# Designing a minibinder against a phage integrase family protein

The chemical problem at this site is a surface of mixed character: arginines and histidines lie beside a nonpolar patch of leucine, valine and alanine, and one small binder has to accommodate both. The target is a phage integrase family protein from Bacillota, possibly a single domain of it.

Target sequence: MHAGTLNDFQNHLLGRGLAPATAGVYLGHVRRFLAWVEGTHGEADVAAVTSLDVADYRRHLLKDRKPATVNNALDALSSFFAWAKDAGLVQADPTDGVRRAQEERGAPRWLTRREVGALVRAVQKHGSKRDQALVTLLLHTGLRVSEAVGLKTQDAVIRERSGHVIVRRGKGEKYREVPLNVTARKALQDWLAAHPGGPWLFPGRGEAPLTRWAAEKMFAKLGRLAGVEVTPHKLRHTFCKMLVDAGESLDRVAVLAGHANLNTTARYTRPGVQDLERAVEKLAWE

Starting binder: SLLDIINDFYDELDELIEKYGDNIDDAMFMIFRLHIEQIKKKYKGNEKKIIKEIIKITKKAIKEVEGDPKEFQRLFKKFLKALEKELKK

All structures and outcomes here are computed predictions, untested by experiment.

The binder has 89 residues, so any residue numbered higher belongs to the target. Its first helix faces target Arg105 and Arg109, the following loop reaches Arg144 and His259, and its second helix lies across the target helices bearing His237 and Leu250. Each step mutates the reference, meaning the best design so far.

1. Our model estimates that asparagine in place of Asp4, with isoleucine in place of Met30, boosts binding. Position 4 gives up its salt bridge to target Arg105. In the second helix, Ile30 keeps methionine's contacts with Arg236, His237 and Cys240 and adds His233. The binder shifts, parting Leu34 from Trp110 and Gln38 from Val244. The stiffer, branched side chain may fit better, but neither mutation can be credited alone. Both are carried forward.

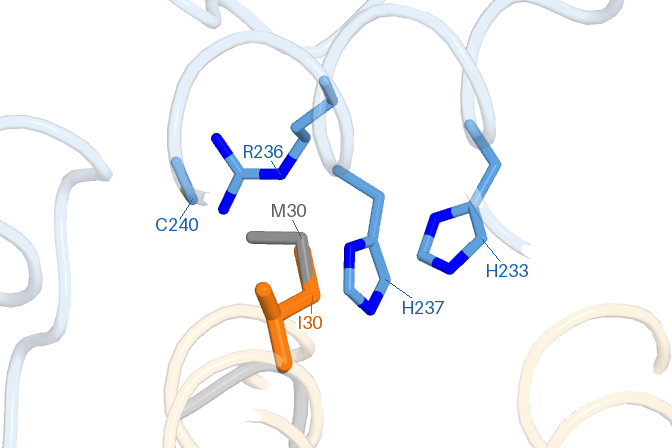
Isoleucine (orange) in place of Met30 (gray), with target His233, Arg236, His237 and Cys240 (blue) and the old binder overlaid on the new pose. The close-ups each come from a single predicted structure, whose polar contacts are dashed; the discussion ignores those that don't recur across predictions.

2. If phenylalanine is put in place of Leu34, the binder is expected to bind worse than the reference. This second-helix leucine rests against target His237, Cys240 and Lys241. The ring trades His237 for Trp110, Val244 and Leu250, while the binder moves, Arg33 settles against Arg109 and Ile30 loses Arg236. The extra bulk probably unseats the helix, and Leu34 stays.

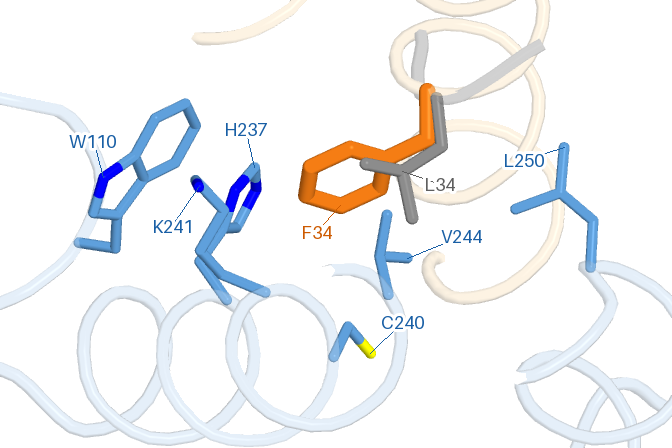
Phenylalanine in place of Leu34, old binder overlaid, with target Trp110, His237, Cys240, Lys241, Val244 and Leu250.

3. The variant with valine in place of Asp14, lysine in place of Leu34 and alanines in place of Lys44 and Gly45 falls far below the reference in predicted binding. It cannot be placed reliably on the target, so its contacts are unknown. Loop positions 44 and 45 had no steady partners. Removing Asp14's salt bridge to Arg109 and putting a positive charge near Lys241 are the likelier causes, and all four mutations are dropped.

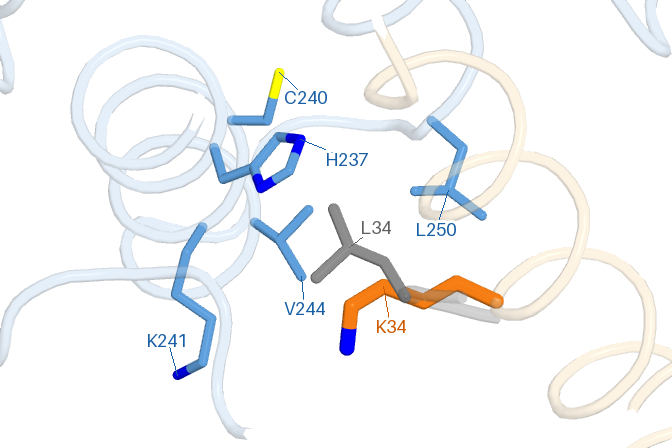
Lysine in place of Leu34, with target His237, Cys240, Lys241, Val244 and Leu250.

4. With arginine in place of Glu47, computed binding is on par with that of the reference. The pose moves, but neither side chain at this third-helix position steadily engages the target, which may be why reversing the charge matters little. Glu47 is retained.

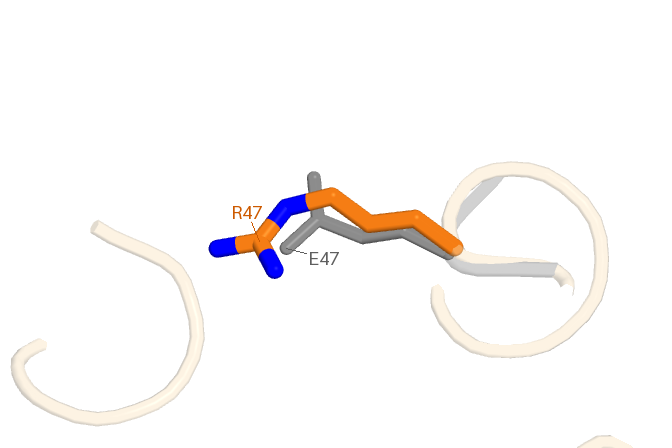
Arginine in place of Glu47, old binder overlaid, with no target residue near enough to draw.

5. For the variant with phenylalanine in place of Leu34 and leucine in place of Gly45, predicted binding strength shrinks. Loop position 45 has no lasting contact before or after. The ring again exchanges His237 for Trp110, Val244 and Leu250, and Ile30 again loses Arg236. The resemblance to step 2 points to the phenylalanine, and neither mutation is kept.

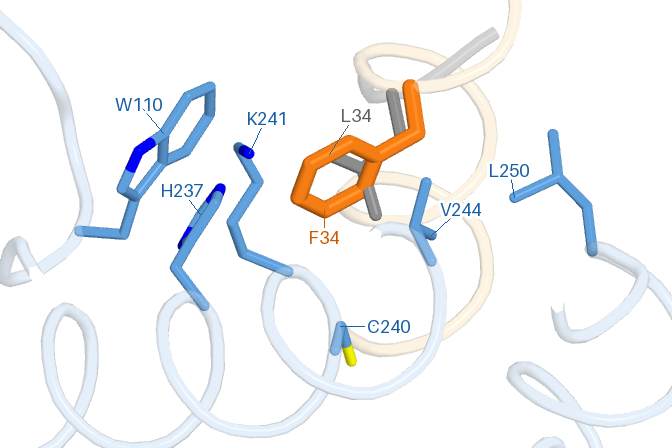
Phenylalanine in place of Leu34, with target Trp110, His237, Cys240, Lys241, Val244 and Leu250.

6. Glutamate in place of Asp26, with aspartate in place of Asn46, makes for a worse binder in the model. At the start of the second helix, Asp26 forms salt bridges to target Arg144 and Arg236. Glutamate keeps Arg236 and hydrogen-bonds to His233 but loses Arg144, while loop position 46 stays out of the interface. The shorter acid seems better placed between the arginines, and the reference stands.

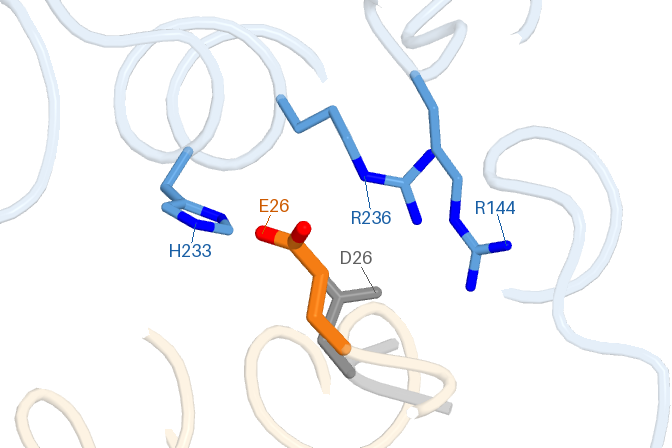
Glutamate in place of Asp26, with target Arg144, His233 and Arg236.

7. Our model estimates that glutamine in place of Asp22 diminishes binding. The loop aspartate hydrogen-bonds to target Ser146, whereas glutamine only grazes Ser146 and Arg212. In the shifted pose Leu34 regains Trp110 and Gln38 regains Val244, apparently too little to offset losing a hydrogen bond and a negative charge in basic surroundings. Asp22 stays.

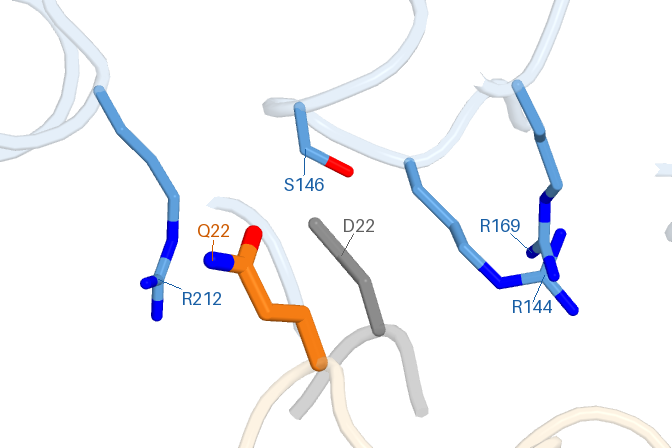
Glutamine in place of Asp22, with target Arg144, Ser146, Arg169 and Arg212.

8. If histidine is put in place of Arg33, the binder is predicted to bind about equally well. Arg33, on the second helix, holds its positive charge close to target Arg109. Histidine removes that pairing and, with a shift in pose, lies against Arg109, Trp110 and His237. The contacts do not explain why this brings no gain, and the reference is unchanged.

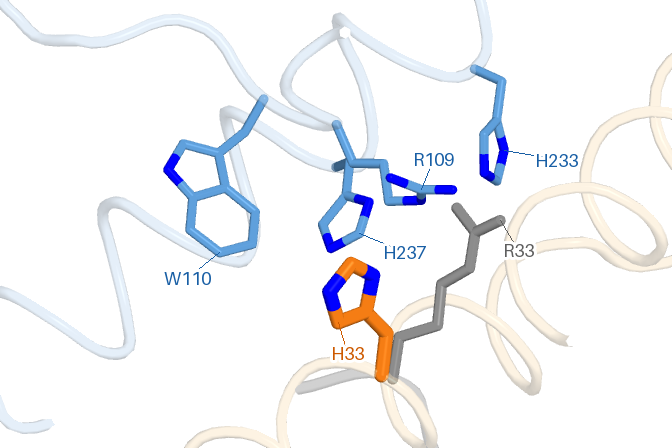
Histidine in place of Arg33, with target Arg109, Trp110, His233 and His237.

9. The variant with glycine in place of Ser1 parallels the reference in modelled binding. Although the pose shifts, the binder's amino terminus has no steady target partner with either residue, so there is presumably little to lose. Ser1 remains.

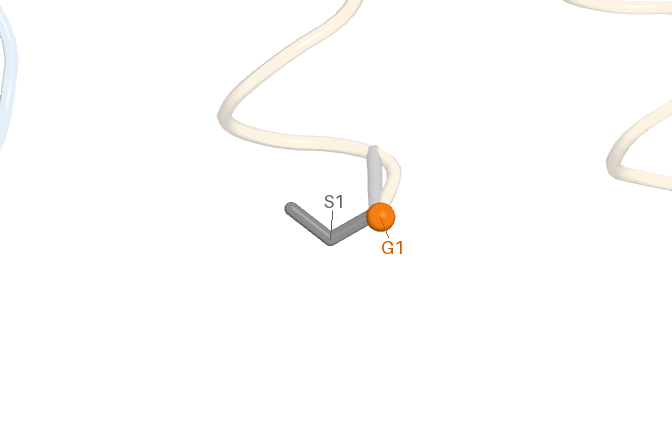
Glycine in place of Ser1, old binder overlaid, with no target residue near enough to draw.

10. With valine in place of Glu47, predicted binding is level with that of the reference. Like glutamate and arginine, valine finds no lasting contact from the third helix. The binder moves and Gln38 recovers target Val244 without evident benefit, so the mutation is set aside.

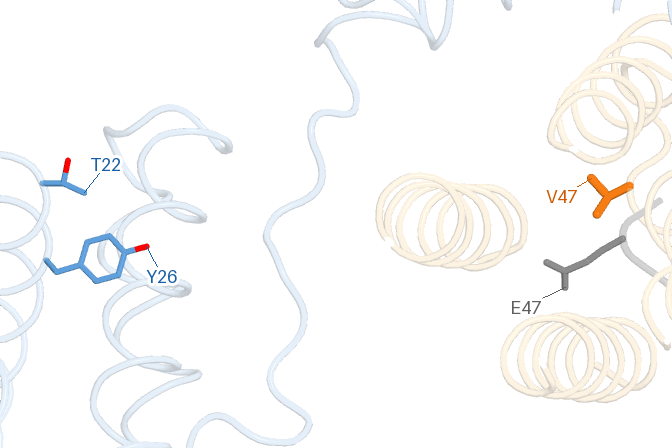
Valine in place of Glu47, with the target's Thr22 and Tyr26.

11. For the variant with phenylalanine in place of Ala27, computed binding strength shrinks sharply. Early in the second helix, the alanine methyl tucks against target Ala257 and His259. The ring also reaches Cys240, Val253, Ala254 and Leu262, but the binder is displaced and Ile31 loses Ala254. The additional neighbors probably reflect crowding in a tight space, and Ala27 stays.

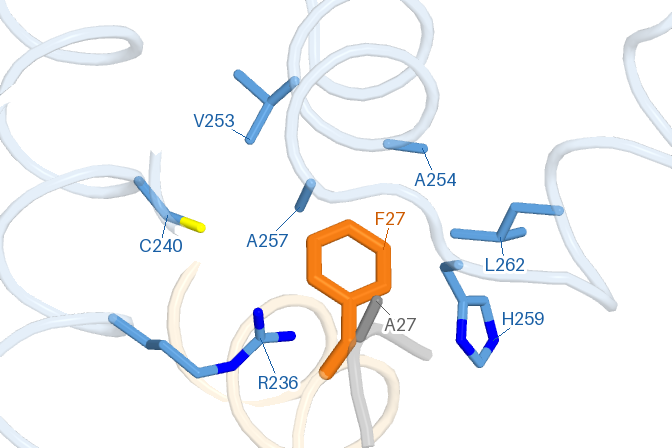
Phenylalanine in place of Ala27, with target Cys240, Val253, Ala254, Ala257, His259 and Leu262.

12. Against this target, glutamine in place of Arg33 makes for a better binder in the model. The like-charge pairing with target Arg109 becomes a hydrogen bond, and glutamine also leans on His237, although Asp11 loses its salt bridge to Arg109 as the pose adjusts. Since histidine removed the charge without a gain, the flexible amide and its hydrogen bond probably matter too. Gln33 joins the reference.

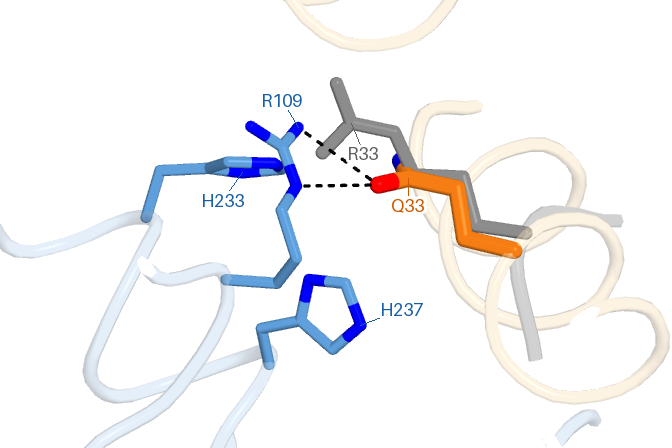
Glutamine in place of Arg33, with target Arg109, His233 and His237.

13. Our model estimates that glutamate in place of Asp14 leaves binding about the same. This first-helix position exchanges its salt bridge to target Arg109 for packing against that residue and a hydrogen bond to His233. Elsewhere, Asp22 gains a salt bridge to Arg212 and Leu34 loses His237. The changes appear to cancel, and the reference stands.

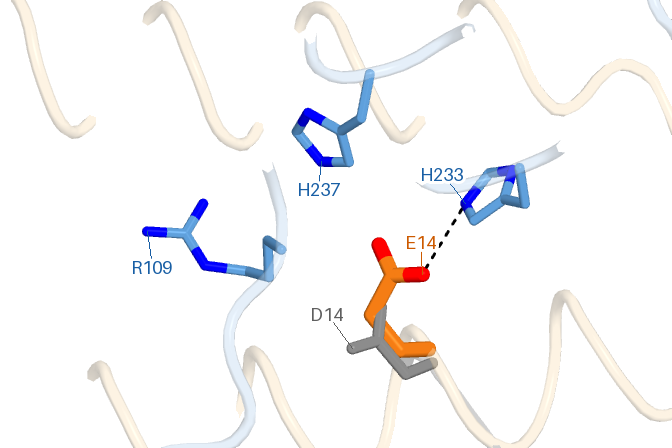
Glutamate in place of Asp14, old binder overlaid, with target Arg109, His233 and His237.

14. If arginine is put in place of Leu3 and serine in place of Ile30, the binder is expected to bind far worse. Position 3 has no steady contact either way. Serine hydrogen-bonds to target His237 but gives up His233, Arg236 and Cys240. Asp11 and Asp22 gain salt bridges, yet Asp26 loses Arg144, Gln33 its bond to Arg109, and Glu37 its contact with Trp110. Lost nonpolar bulk at position 30 is the likely cause, though Arg3 may contribute. Both are discarded.

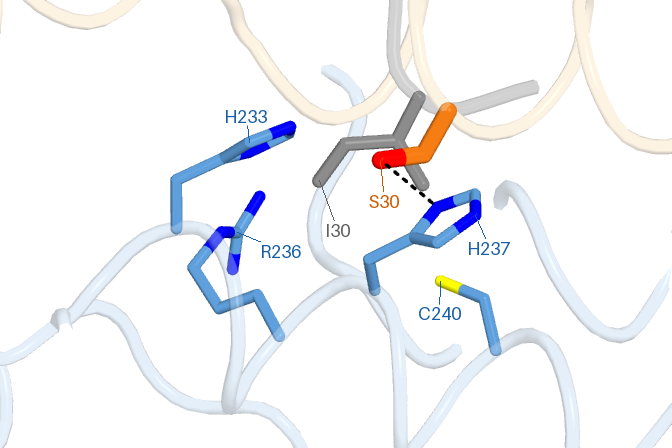
Serine in place of Ile30, with target His233, Arg236, His237 and Cys240.

15. The variant with tryptophan in place of Asp25 greatly underperforms the reference in predicted binding. The loop aspartate makes a salt bridge to target Arg144 and hydrogen bonds to His259 and the Ala260 backbone. Tryptophan merely rests on Ala260. New links from Asp22 to Arg212 and from the Ile24 backbone to Arg144 seem unable to replace that polar network, so Asp25 stays.

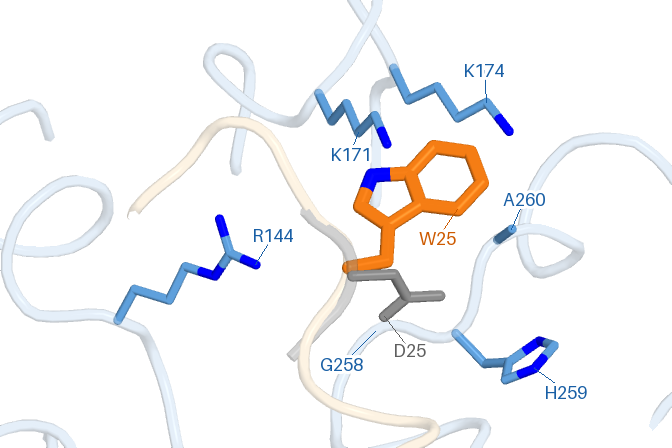
Tryptophan in place of Asp25, with target Arg144, Lys171, Lys174, Gly258, His259 and Ala260.

16. With phenylalanine in place of Leu3, arginine in place of Asp11, methionine in place of Ile24 and isoleucine in place of Asp26, computed binding is far worse than that of the reference. Positions 3, 11 and 24 make at most glancing contact before and after. Ile26 forfeits the salt bridges to target Arg144 and Arg236, while Asn7 loses Gly106 and Asp22 gains Arg212. As in step 6, suspicion falls on position 26 without isolating it. None is kept.

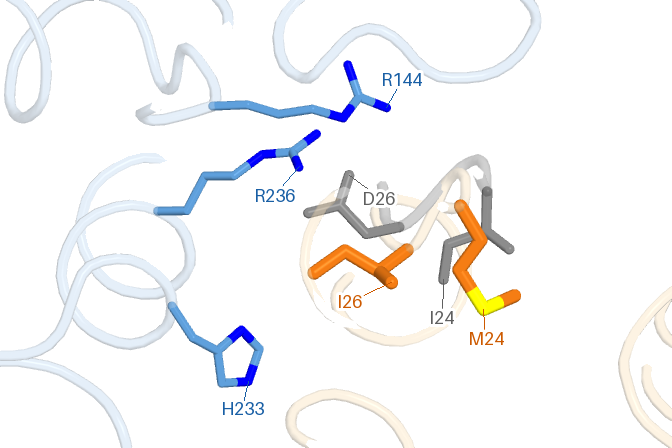
Isoleucine in place of Asp26 and methionine in place of Ile24, with target Arg144, His233 and Arg236.

17. For the variant with methionine in place of Leu3, glutamate in place of Asp14, alanine in place of Glu15 and glutamine in place of Met28, predicted binding strength grows. Positions 3 and 15 remain without steady contacts. Position 14 trades its salt bridge for packing along target Arg109 and a hydrogen bond to His237. Gln28 only brushes His259, where methionine rested, and Asp25 loses its bridge to Arg144. Glu14 alone was neutral, and the contacts do not clearly explain the gain. All four are carried forward.

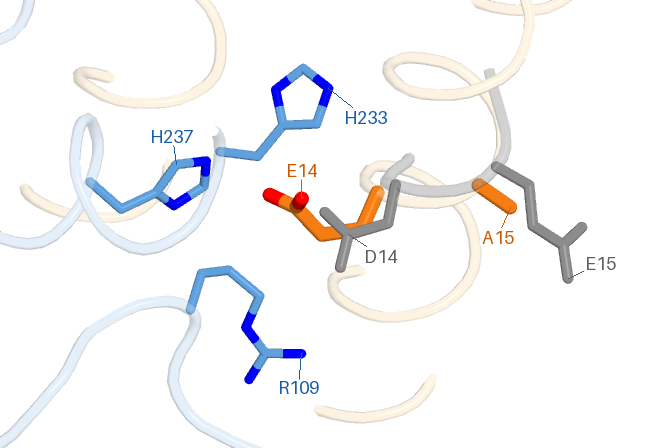
Glutamate in place of Asp14 and alanine in place of Glu15, with target Arg109, His233 and His237.

The best design combines the mutations of steps 1, 12 and 17. It is predicted to bind far better than the starting binder, through a confidently modelled interface.

Final binder: SLMNIINDFYDELEALIEKYGDNIDDAQFIIFQLHIEQIKKKYKGNEKKIIKEIIKITKKAIKEVEGDPKEFQRLFKKFLKALEKELKK

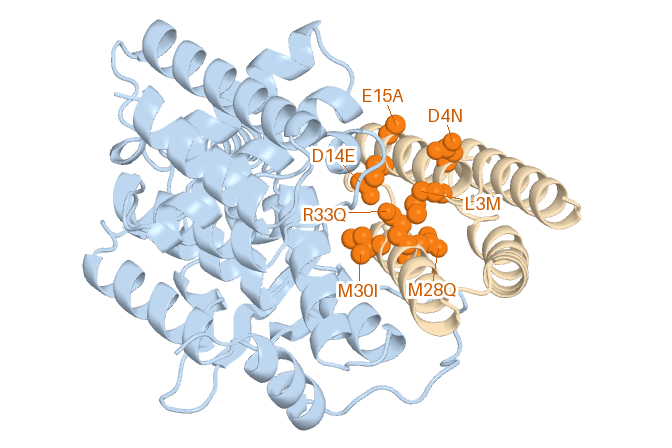
The final complex, with the target pale blue, the binder pale orange and side chains that differ from the start as orange spheres.

The predictions favor an interface carried by the binder's second helix and the loop before it. The helix wants nonpolar side chains of matched size: small Ala27 against target Ala257 and His259, Ile30 against Arg236, His237 and Cys240, and Leu34 against Trp110, Cys240 and Lys241. Ile31, never varied, covers Leu250, Val253 and Ala254. Short acids suit the polar edge, with Asp22 at Ser146, Asp25 at His259 and Asp26 between Arg144 and Arg236. Near Arg109, neutral glutamine is preferred at position 33, and either acid is tolerated at 14.

The predictions argue against phenylalanine at 27 or 34, tryptophan at 25 and glutamine at 22. Less certainly, since other mutations came with them, they disfavor serine at 30, lysine at 34 and replacing Asp26. Single mutations away from the interface, at 1 and 47, offer little.